Designing a minibinder against a DinB family protein

How does a small protein hold on to a surface that mixes greasy side chains, charged groups and exposed backbone? Burying the first is favorable, but the other two give up water when covered and need new partners. That is the problem posed by our target, a DinB family protein from Actinomycetes.

The target sequence: MSTDLDLAVALLRATPTHENRPEAQLRGWASIALAYGDELAAAPDDEDVRIVERDGGVRDGELLLAEYRRATVTLYRDALARMEKLAARRGWPVTSDGLRKAAVAHELAHHRLDVRELNRRLGHTAARLGPFRLRGHVAGADEIVAHRFAHHRSGLGVSPLRLTAALAEGNR

The starting binder, 81 residues long: MTEEQAERLLKLLKRKIERRIKETKDLKALLKELETFISFLERAYRIFKSPKFAKEIVKYYKKYNKIKPGLSHQWLIDLNQ

Predicted structure:
């Protein structure tokens, strides 16, 4: 059974810029991103957001579960229902309320995380110009942080990383 | 791919991305296009270690970082894998 670390590595590997990177490098980055998510989840959260629900998340070739804009989290109930149905087929303990909490937390994590601090922890050198090193972006790392944060804050019985990976497989 | 081929491709892709930066109103699409272009730059830099590619990486990361904070955050799943 895959761990969340394994799933986070798979998320990074699926990103084109990482296709040729050593497995150990991706595992190191994934571990750092998960740990940052743990730290963010342990901190107090006093930010108020407006929550609205609508349809329109089921789209051609993709599912939009949630979106944050202008202090508002929009939950797409049609797309969330797809994830609930998958979880039910797998016998996974995912409630509607738990999933909604996870979706709100996932979006708030993106708002709360400090991209410069994440990049500092990841330590990715994208290039060198003489004695100077350019700190690069690690595509996908912020998503790992958000999934981990959402797991902690929702208390879901199955991690958002696992739910996302299962839904993306689209088997059958 | 030779370094000369990569430099020719850089010129072509750079012209394309600069045109898109001027034209597009869809910042989400532009951000994805920038990610793809930066991926090419990083790959070329890893292979050739040329300062030319390093300078382009610096330039386009600056443009990327200017755009990304203004976008909505999403939990989005690609079903086509």
């Amino acid at each position: 059974m895959s761990t969340d670390l394994d799933l986070a590595v798979a998320l990074l590997r699926a990103t084109p810029t990482h296709e040729n990177r050593p497995e150990a490098q991706l595992r190191g980055w994934a571990s750092i991103a998960l740990a940052y998510g743990d730290e963010l989840a342990a901190a107090p959260d006093d930010e108020d957001v407006r929550i609205v629900e609508r349809d329109g998340g089921v789209r051609d070739g993709e599912l939009l579960l949630a979106e944050y804009r202008r202090a508002t989290v929009t939950l797409y109930r049609d797309a969330l229902a797809r994830m609930e149905k998958l979880a039910a087929r797998r016998g996974w303990p995912v409630t509607s309320d738990g999933l909604r909490k996870a979706a709100v937390a996932h979006e708030l994590a993106h708002h709360r995380l400090d991209v410069r601090e994440l990049n500092r922890r990841l330590g990715h050198t994208a290039a060198r110009l003489g004695p100077f090193r350019l700190r690069g972006h690690v595509a996908g790392a912020d998503e790992i942080v958000a999934h981990r944060f959402a797991h902690h804050r929702s208390g879901l019985g199955v991690s958002p990383l696992r739910l996302t990976a299962a839904l993306a497989e689209g088997n059958r | 791919m030779t370094e000369e081929q990569a430099e020719r491709l850089l010129k072509l892709l750079k012209r394309k991305i600069e045109r898109r930066i001027k034209e597009t109103k869809d910042l989400k699409a532009l951000l994805k296009e920038l990610e793809t272009f930066i991926s090419f730059l990083e790959r070329a830099y890893r292979i050739f270690k040329s300062p030319k590619f390093a300078k382009e990486i610096v330039k386009y990361y600056k443009k990327y970082n200017k755009i990304k904070p203004g976008l909505s955050h999403q939990w989005l799943i690609d079903l086509n894998q």

Every structure and outcome here is a model's prediction, and none has been tested experimentally. We compare each variant with the current lead, which at first is the starting binder.

We begin with K55Q+D78M, which scores as inconsequential for predicted binding, so the lead stays. In the binder's third helix, Lys55 rests on target Leu129, while glutamine finds no steady partner. On the binder's strand, Met78 leans on target Glu62, which aspartate only grazed. The loss and gain may cancel, or both may be minor.

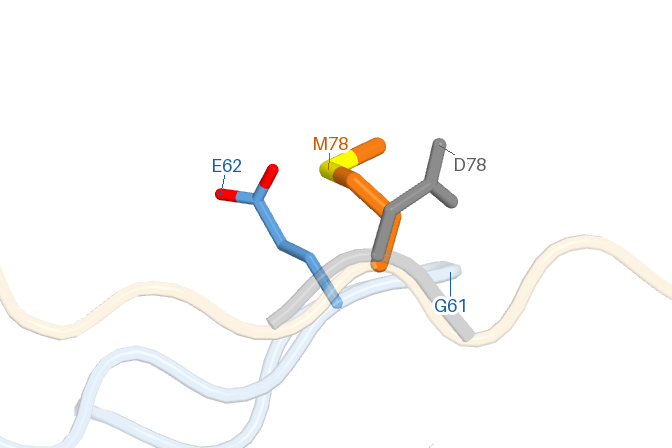
D78M beside target Gly61 and Glu62, with the old side chain gray, the new one orange and target residues blue. Each close-up shows one of several predicted models, with close polar atoms joined by dashes; only those that persist from model to model count as bonds in the text.

Per the model, S72P moves binding upward, and we carry it forward. Ser72, in the loop before the binder's strand, only brushes target Glu67, Tyr68 and Arg69. Proline settles against Glu67, and its ring may also stiffen the loop in a useful shape.

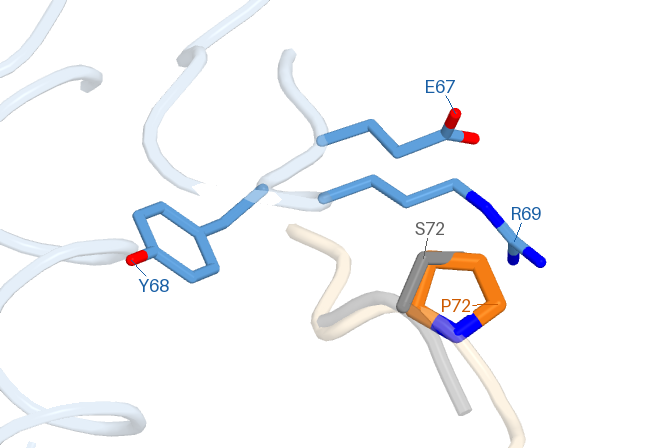
S72P with target Glu67, Tyr68 and Arg69.

The next variant is V58A, and the computed verdict is stabilizing for binding, so it joins the lead. Val58, in the binder's third helix, hardly reaches target Leu134, yet the smaller alanine packs against it. Perhaps less bulk lets the helix sit closer; alanine also suits helices better.

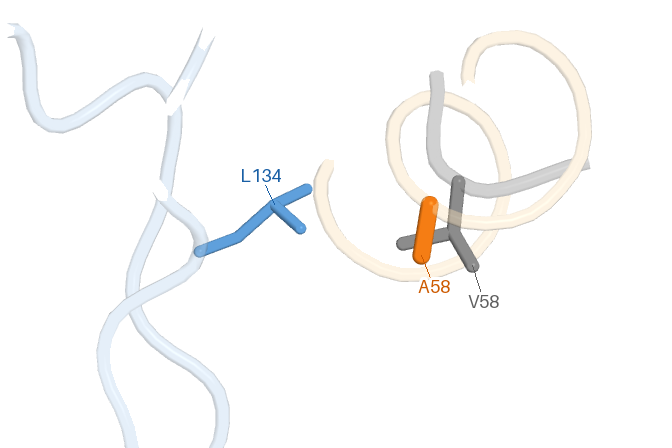
V58A with target Leu134.

Should the binder carry H73P, its affinity is expected to hold steady, and we keep the lead as it is. In the binder's loop, proline preserves the histidine's backbone hydrogen bond with target Tyr68 and its packing on Tyr68 and His110, losing only His111. The imidazole appears dispensable.

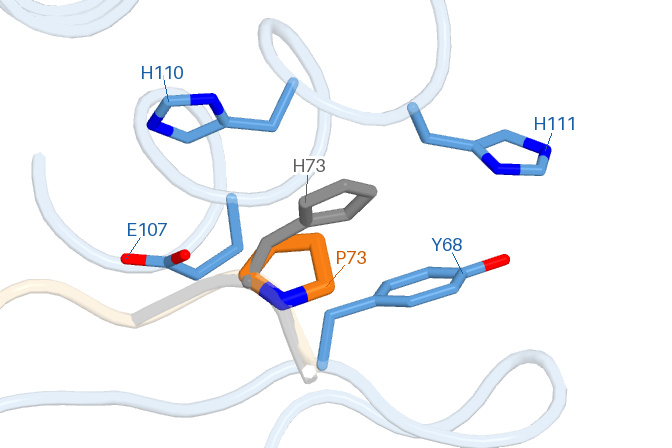
H73P with target Tyr68, Glu107, His110 and His111.

E42S scores as detrimental to predicted binding and is set aside. From the binder's second helix, Glu42 forms a salt bridge with target Arg21, hydrogen-bonds to His124 and packs on Ala126. Serine, short and uncharged, keeps none of this. Binder Tyr61 and Tyr64 lose some packing too, suggesting that the glutamate helps seat the neighboring helix.

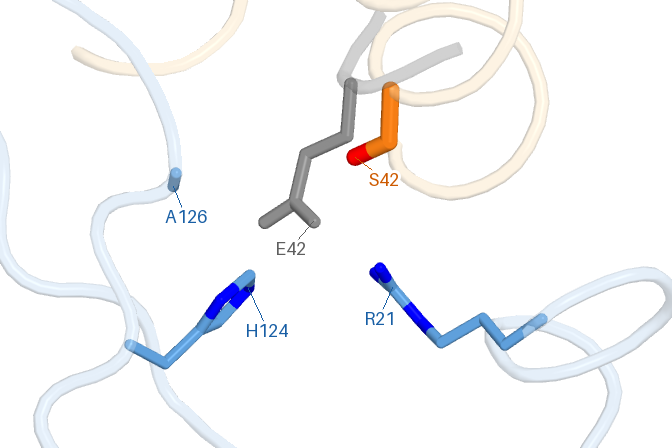
E42S with target Arg21, His124 and Ala126.

With I77W, modelled binding moves sharply downward, and the swap is dropped. Ile77, on the binder's strand, nestles among target Leu65, Thr164, Leu167 and Ala168. Tryptophan keeps the backbone bond to Leu63 but loses Leu65, while binder Gln74 and Trp75 lose hydrogen bonds to target Glu67 and Thr164. The indole is probably too large to fit without disturbing the strand.

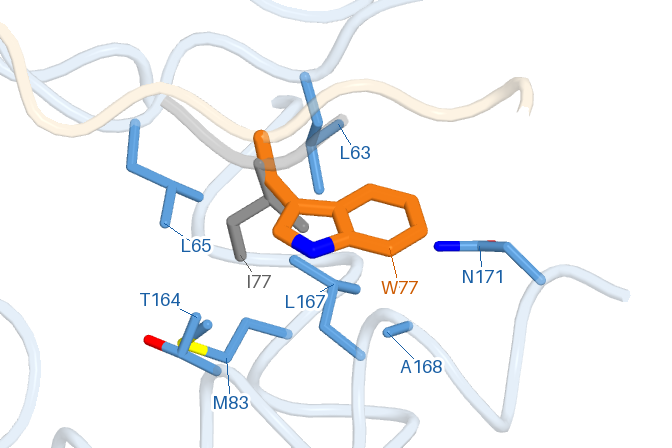
I77W with target Leu63, Leu65, Thr164, Leu167 and Ala168.

For E42I+R46K+L79F, the computed verdict is strongly destabilizing, and the lead stands. The model cannot place this binder reliably, so we have no new contacts to read. Isoleucine removes the carboxylate that paired with target Arg21, lysine keeps a positive charge where Arg46 sat near that same arginine, and phenylalanine enlarges the loop residue lying along target Gly61 to Leu63. Losing Glu42 is a plausible cause, but we cannot separate the three.

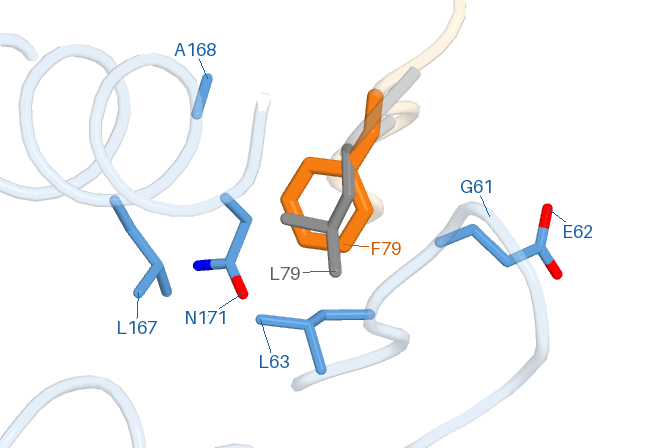
L79F with target Gly61, Glu62, Leu63 and nearby residues.

Give the binder A54Y+Q74H+N80Y and its predicted affinity falls steeply, so we leave these behind. In the third helix, Tyr54 spreads beyond target Leu129 to Ala127, Arg128 and Leu134. Near the binder's end, Tyr80 gains a hydrogen bond to target Asp60, while His74 on the strand loses one to Glu67. Contacts mostly grow, so they do not readily explain the drop.

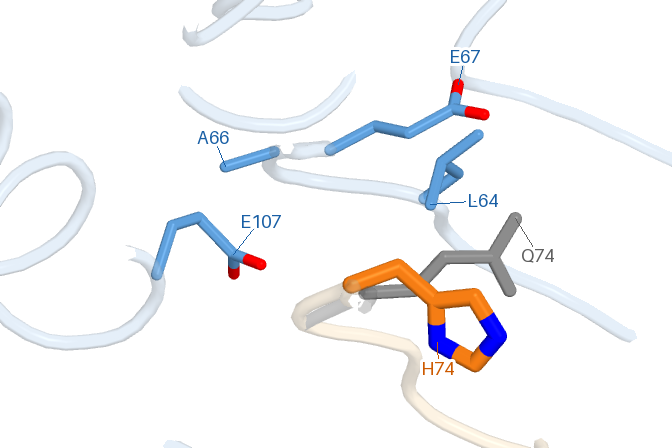
Q74H with target Leu64, Ala66, Glu67 and Glu107.

S39G+N65G scores as beneficial in the model, and both swaps enter the lead. In the binder's second helix, Ser39 packs on target Thr17, which glycine merely skims. Position 65, in the third helix, has no lasting target contact either way. Glycine usually weakens helices, and the contacts leave this gain unexplained.

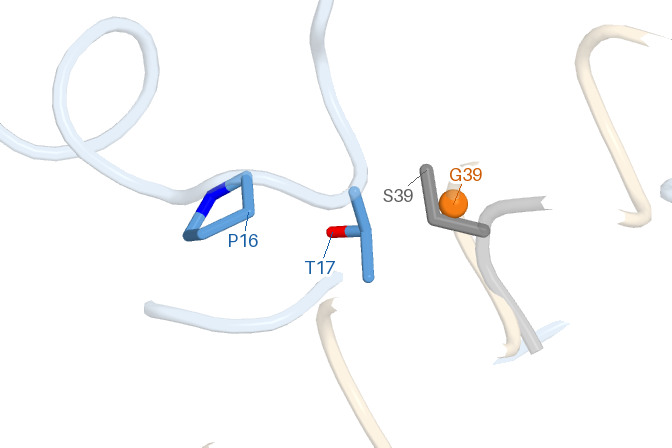
S39G with target Pro16 and Thr17.

After P69E+H73P+Q74S, modelled binding moves strongly upward, and this becomes the current lead. Position 69, in the third helix, stays clear of the target, and Pro73 keeps the loop's hold on target Tyr68 and His110. Ser74 gives up packing on Leu64 and a hydrogen bond to Glu67, but retains the backbone bond to Glu107. Binder Pro72 also slips off Glu67.

Farther away, binder Ile38 now meets target Thr17, Arg43 pairs with Glu19, and Tyr61 packs on Ala126. The binder may be seating itself better as a whole. H73P was neutral alone in an earlier lead, but we cannot credit any single swap here.

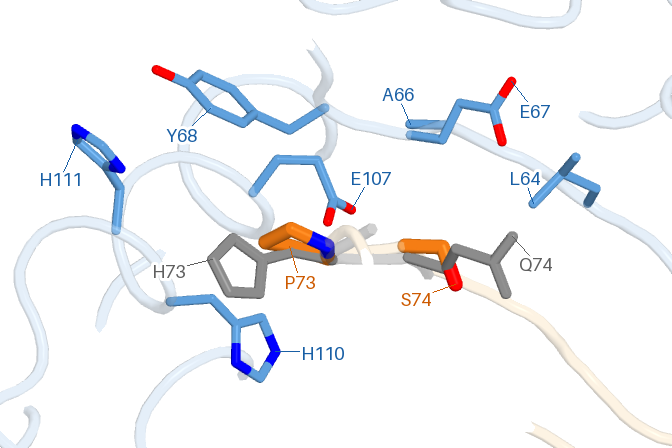
Q74S+H73P with target Leu64, Glu67, Tyr68, Glu107 and His110.

Now Y64E, which is predicted to destabilize binding and is not kept. Tyr64, in the binder's third helix, lays its ring against target His137, and glutamate offers a hydrogen bond instead. An exposed bond competes with water and apparently does not repay the lost aromatic packing.

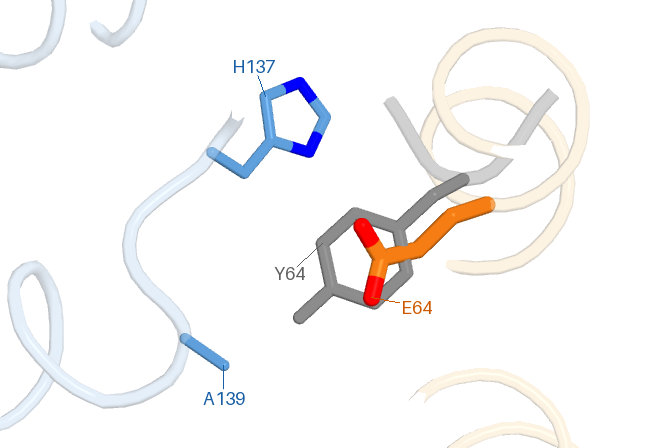
Y64E with target His137 and Ala139.

Should the binder carry E42K+K55R+L79I, its affinity is expected to plunge, so the lead is unchanged. No trustworthy bound arrangement emerges. Arg55 preserves the charge of the lysine that lay on target Leu129, and Ile79 changes the branching of the leucine beside Gly61 to Leu63. Lys42 reverses the charge that faced target Arg21, making repulsion a reasonable suspect, though an unproven one.

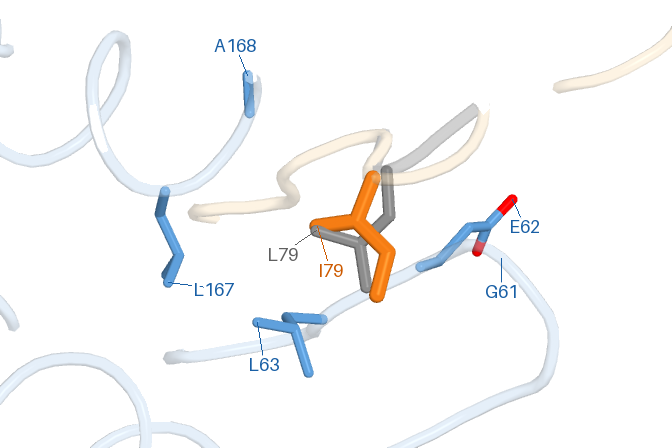
L79I with target Gly61, Glu62, Leu63, Leu167 and Ala168.

R43Y+L79K scores as detrimental to computed binding, and we pass over it. In the second helix, Tyr43 forfeits the salt bridge to target Glu19 and only grazes Asn20. Lys79 keeps the leucine's contacts but brings a positive charge near target Arg82. Binder Glu35 and Ile38 also stop packing on Thr17, though Glu35 gains a backbone hydrogen bond there. Either electrostatic change could be costly.

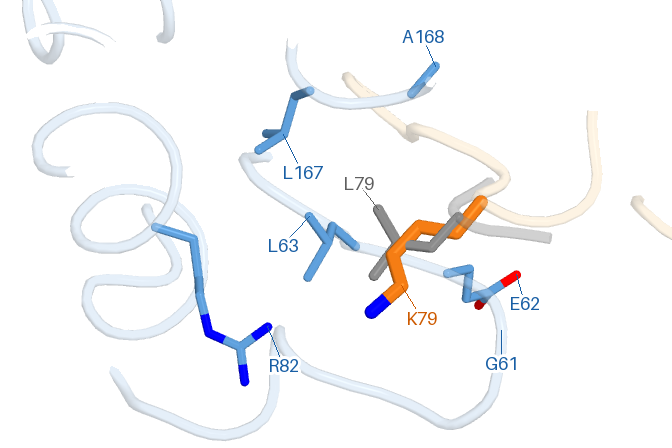
L79K with target Gly61, Glu62, Leu63 and Arg82.

Per the model, R43T+K55L+Y61F sends binding far downward, and the lead holds. Thr43 cannot pair with target Glu19, while Leu55 still covers Leu129. In the third helix, Phe61 keeps the tyrosine's packing on Ala126, Gly136 and His137, but lacks the hydroxyl that bonded to the His137 backbone. The second helix also loses packing on Thr17 and Ala126. The missing polar links may share the blame.

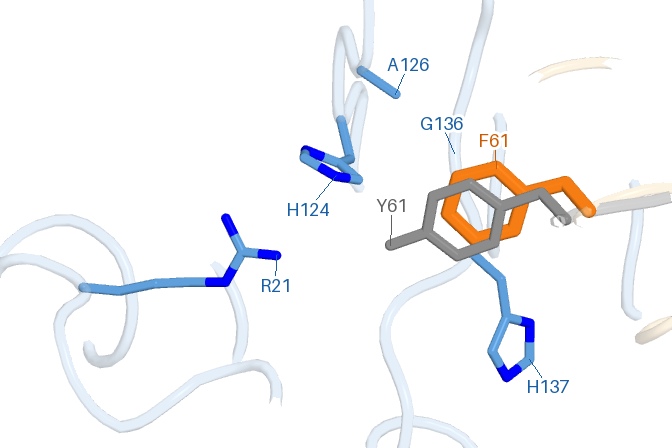
Y61F with target Arg21, His124, Ala126, Gly136 and His137.

For W75H, the predicted verdict is destabilizing, so tryptophan stays. From the binder's strand, Trp75 reaches into a pocket lined by target Leu65, Met83, Leu99, Ala103, His106, His147 and Pro160, and hydrogen-bonds to Thr164. Histidine preserves the backbone bonds but packs only on Leu65 and His106, and loses Thr164. The smaller, more polar ring presumably leaves the pocket underfilled.

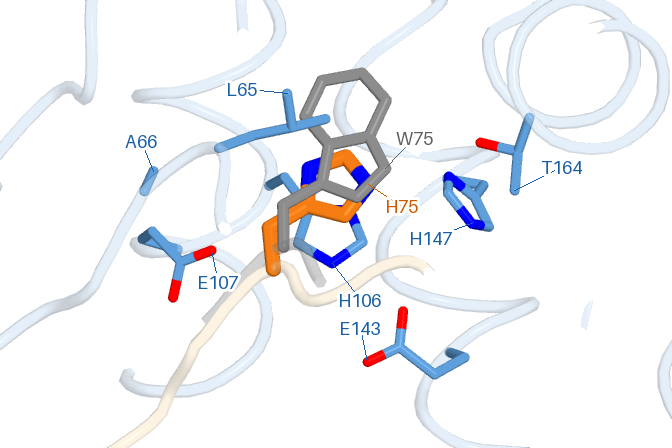
W75H with target Leu65, His106, Glu107, His147 and Thr164.

With K62A+K68Y, affinity is expected to fall a long way, and neither swap is kept. Both sit in the binder's third helix, where position 62 has no steady target partner before or after. Tyr68 replaces the lysine's salt bridge to target Asp142 with a hydrogen bond and packing, likely a poor trade against a carboxylate. Binder Glu42 also loses His124 and Ala126, and Arg43 loses Glu19.

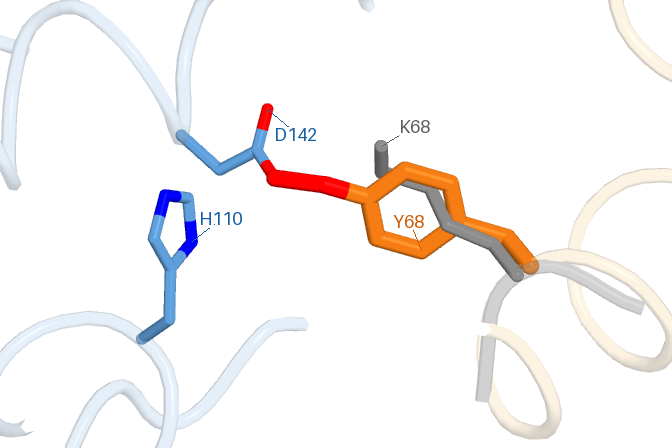
K68Y with target His110 and Asp142.

E35D scores as severely detrimental in the model and is discarded. Glu35, in the binder's second helix, packs on target Thr17 and Ala139. Aspartate, one methylene shorter, leaves both and hydrogen-bonds to His137, while binder Tyr61 loses its bond to that residue's backbone and Ile38 leaves Thr17. The charge is unchanged, so reach and geometry seem to matter.

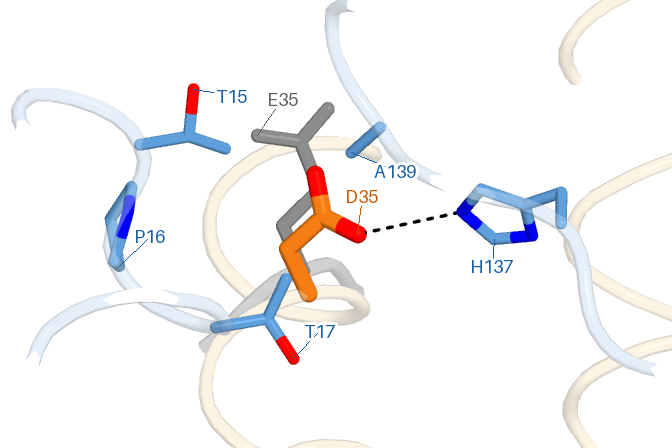
E35D with target Thr17, His137, Ala139 and neighboring residues.

After P51S+Y61L, modelled binding moves steeply downward, and we retain the lead. Position 51, in the binder's third helix, scarcely meets target Leu129 as either residue. Leu61 holds only Gly136, giving up Ala126 and both the packing and the hydrogen bond at His137. The second helix loses Thr17 and Glu19 as well. The contacts point toward the missing tyrosine, although losing proline could also alter the fold.

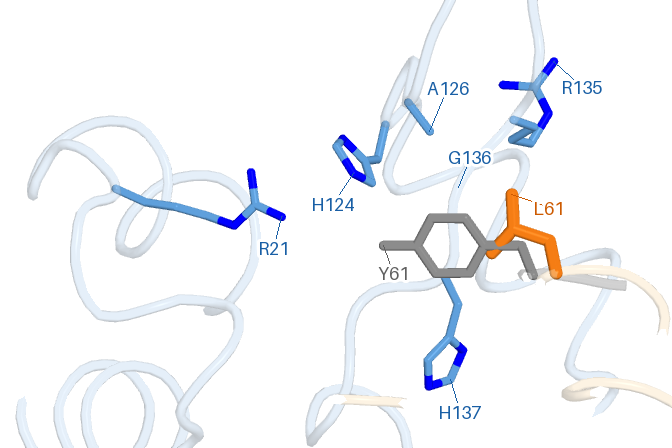
Y61L with target Ala126, Gly136, His137 and neighboring residues.

The best design overall therefore carries S39G+V58A+N65G+P69E+S72P+H73P+Q74S. It is predicted to bind far better than the start, and the model is confident of its interface.

The final sequence: MTEEQAERLLKLLKRKIERRIKETKDLKALLKELETFIGFLERAYRIFKSPKFAKEIAKYYKKYGKIKEGLPPSWLIDLNQ

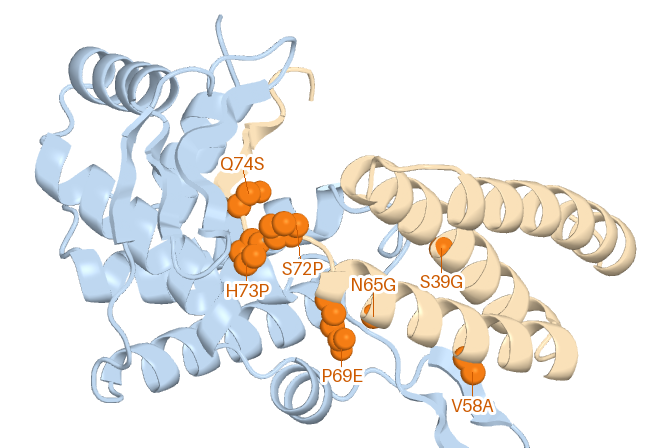
The whole final complex, with the target pale blue, the binder pale orange and side chains that differ from the start as orange spheres.

So what does this target want? The predictions favor a binder strand that pairs with the target's backbone at Leu63, Leu65 and Ala66. That strand needs a large aromatic, Trp75, in the pocket, and a compact hydrophobe, Ile77, against target Leu65 and Leu167. Prolines at binder positions 72 and 73 and serine at 74 suit the approach to the strand, and leucine remains the safest choice at 79.

On the binder's helices, the predictions favor full-length glutamates at 35 and 42, the latter facing target Arg21, along with tyrosines at 61 and 64 around target His137 and a small alanine at 58 against Leu134. Binder Arg43 and Lys68 also look worth keeping opposite target Glu19 and Asp142, although each was changed only alongside other swaps.

The things to avoid, by these predictions, are shrinking the binder's side chain at 75, greatly enlarging it at 77, shortening the glutamates, and giving up the salt bridges or tyrosine rings. Extra contacts alone are no assurance of better modelled binding; what appears to count is a fit that seats the strand and the helices together.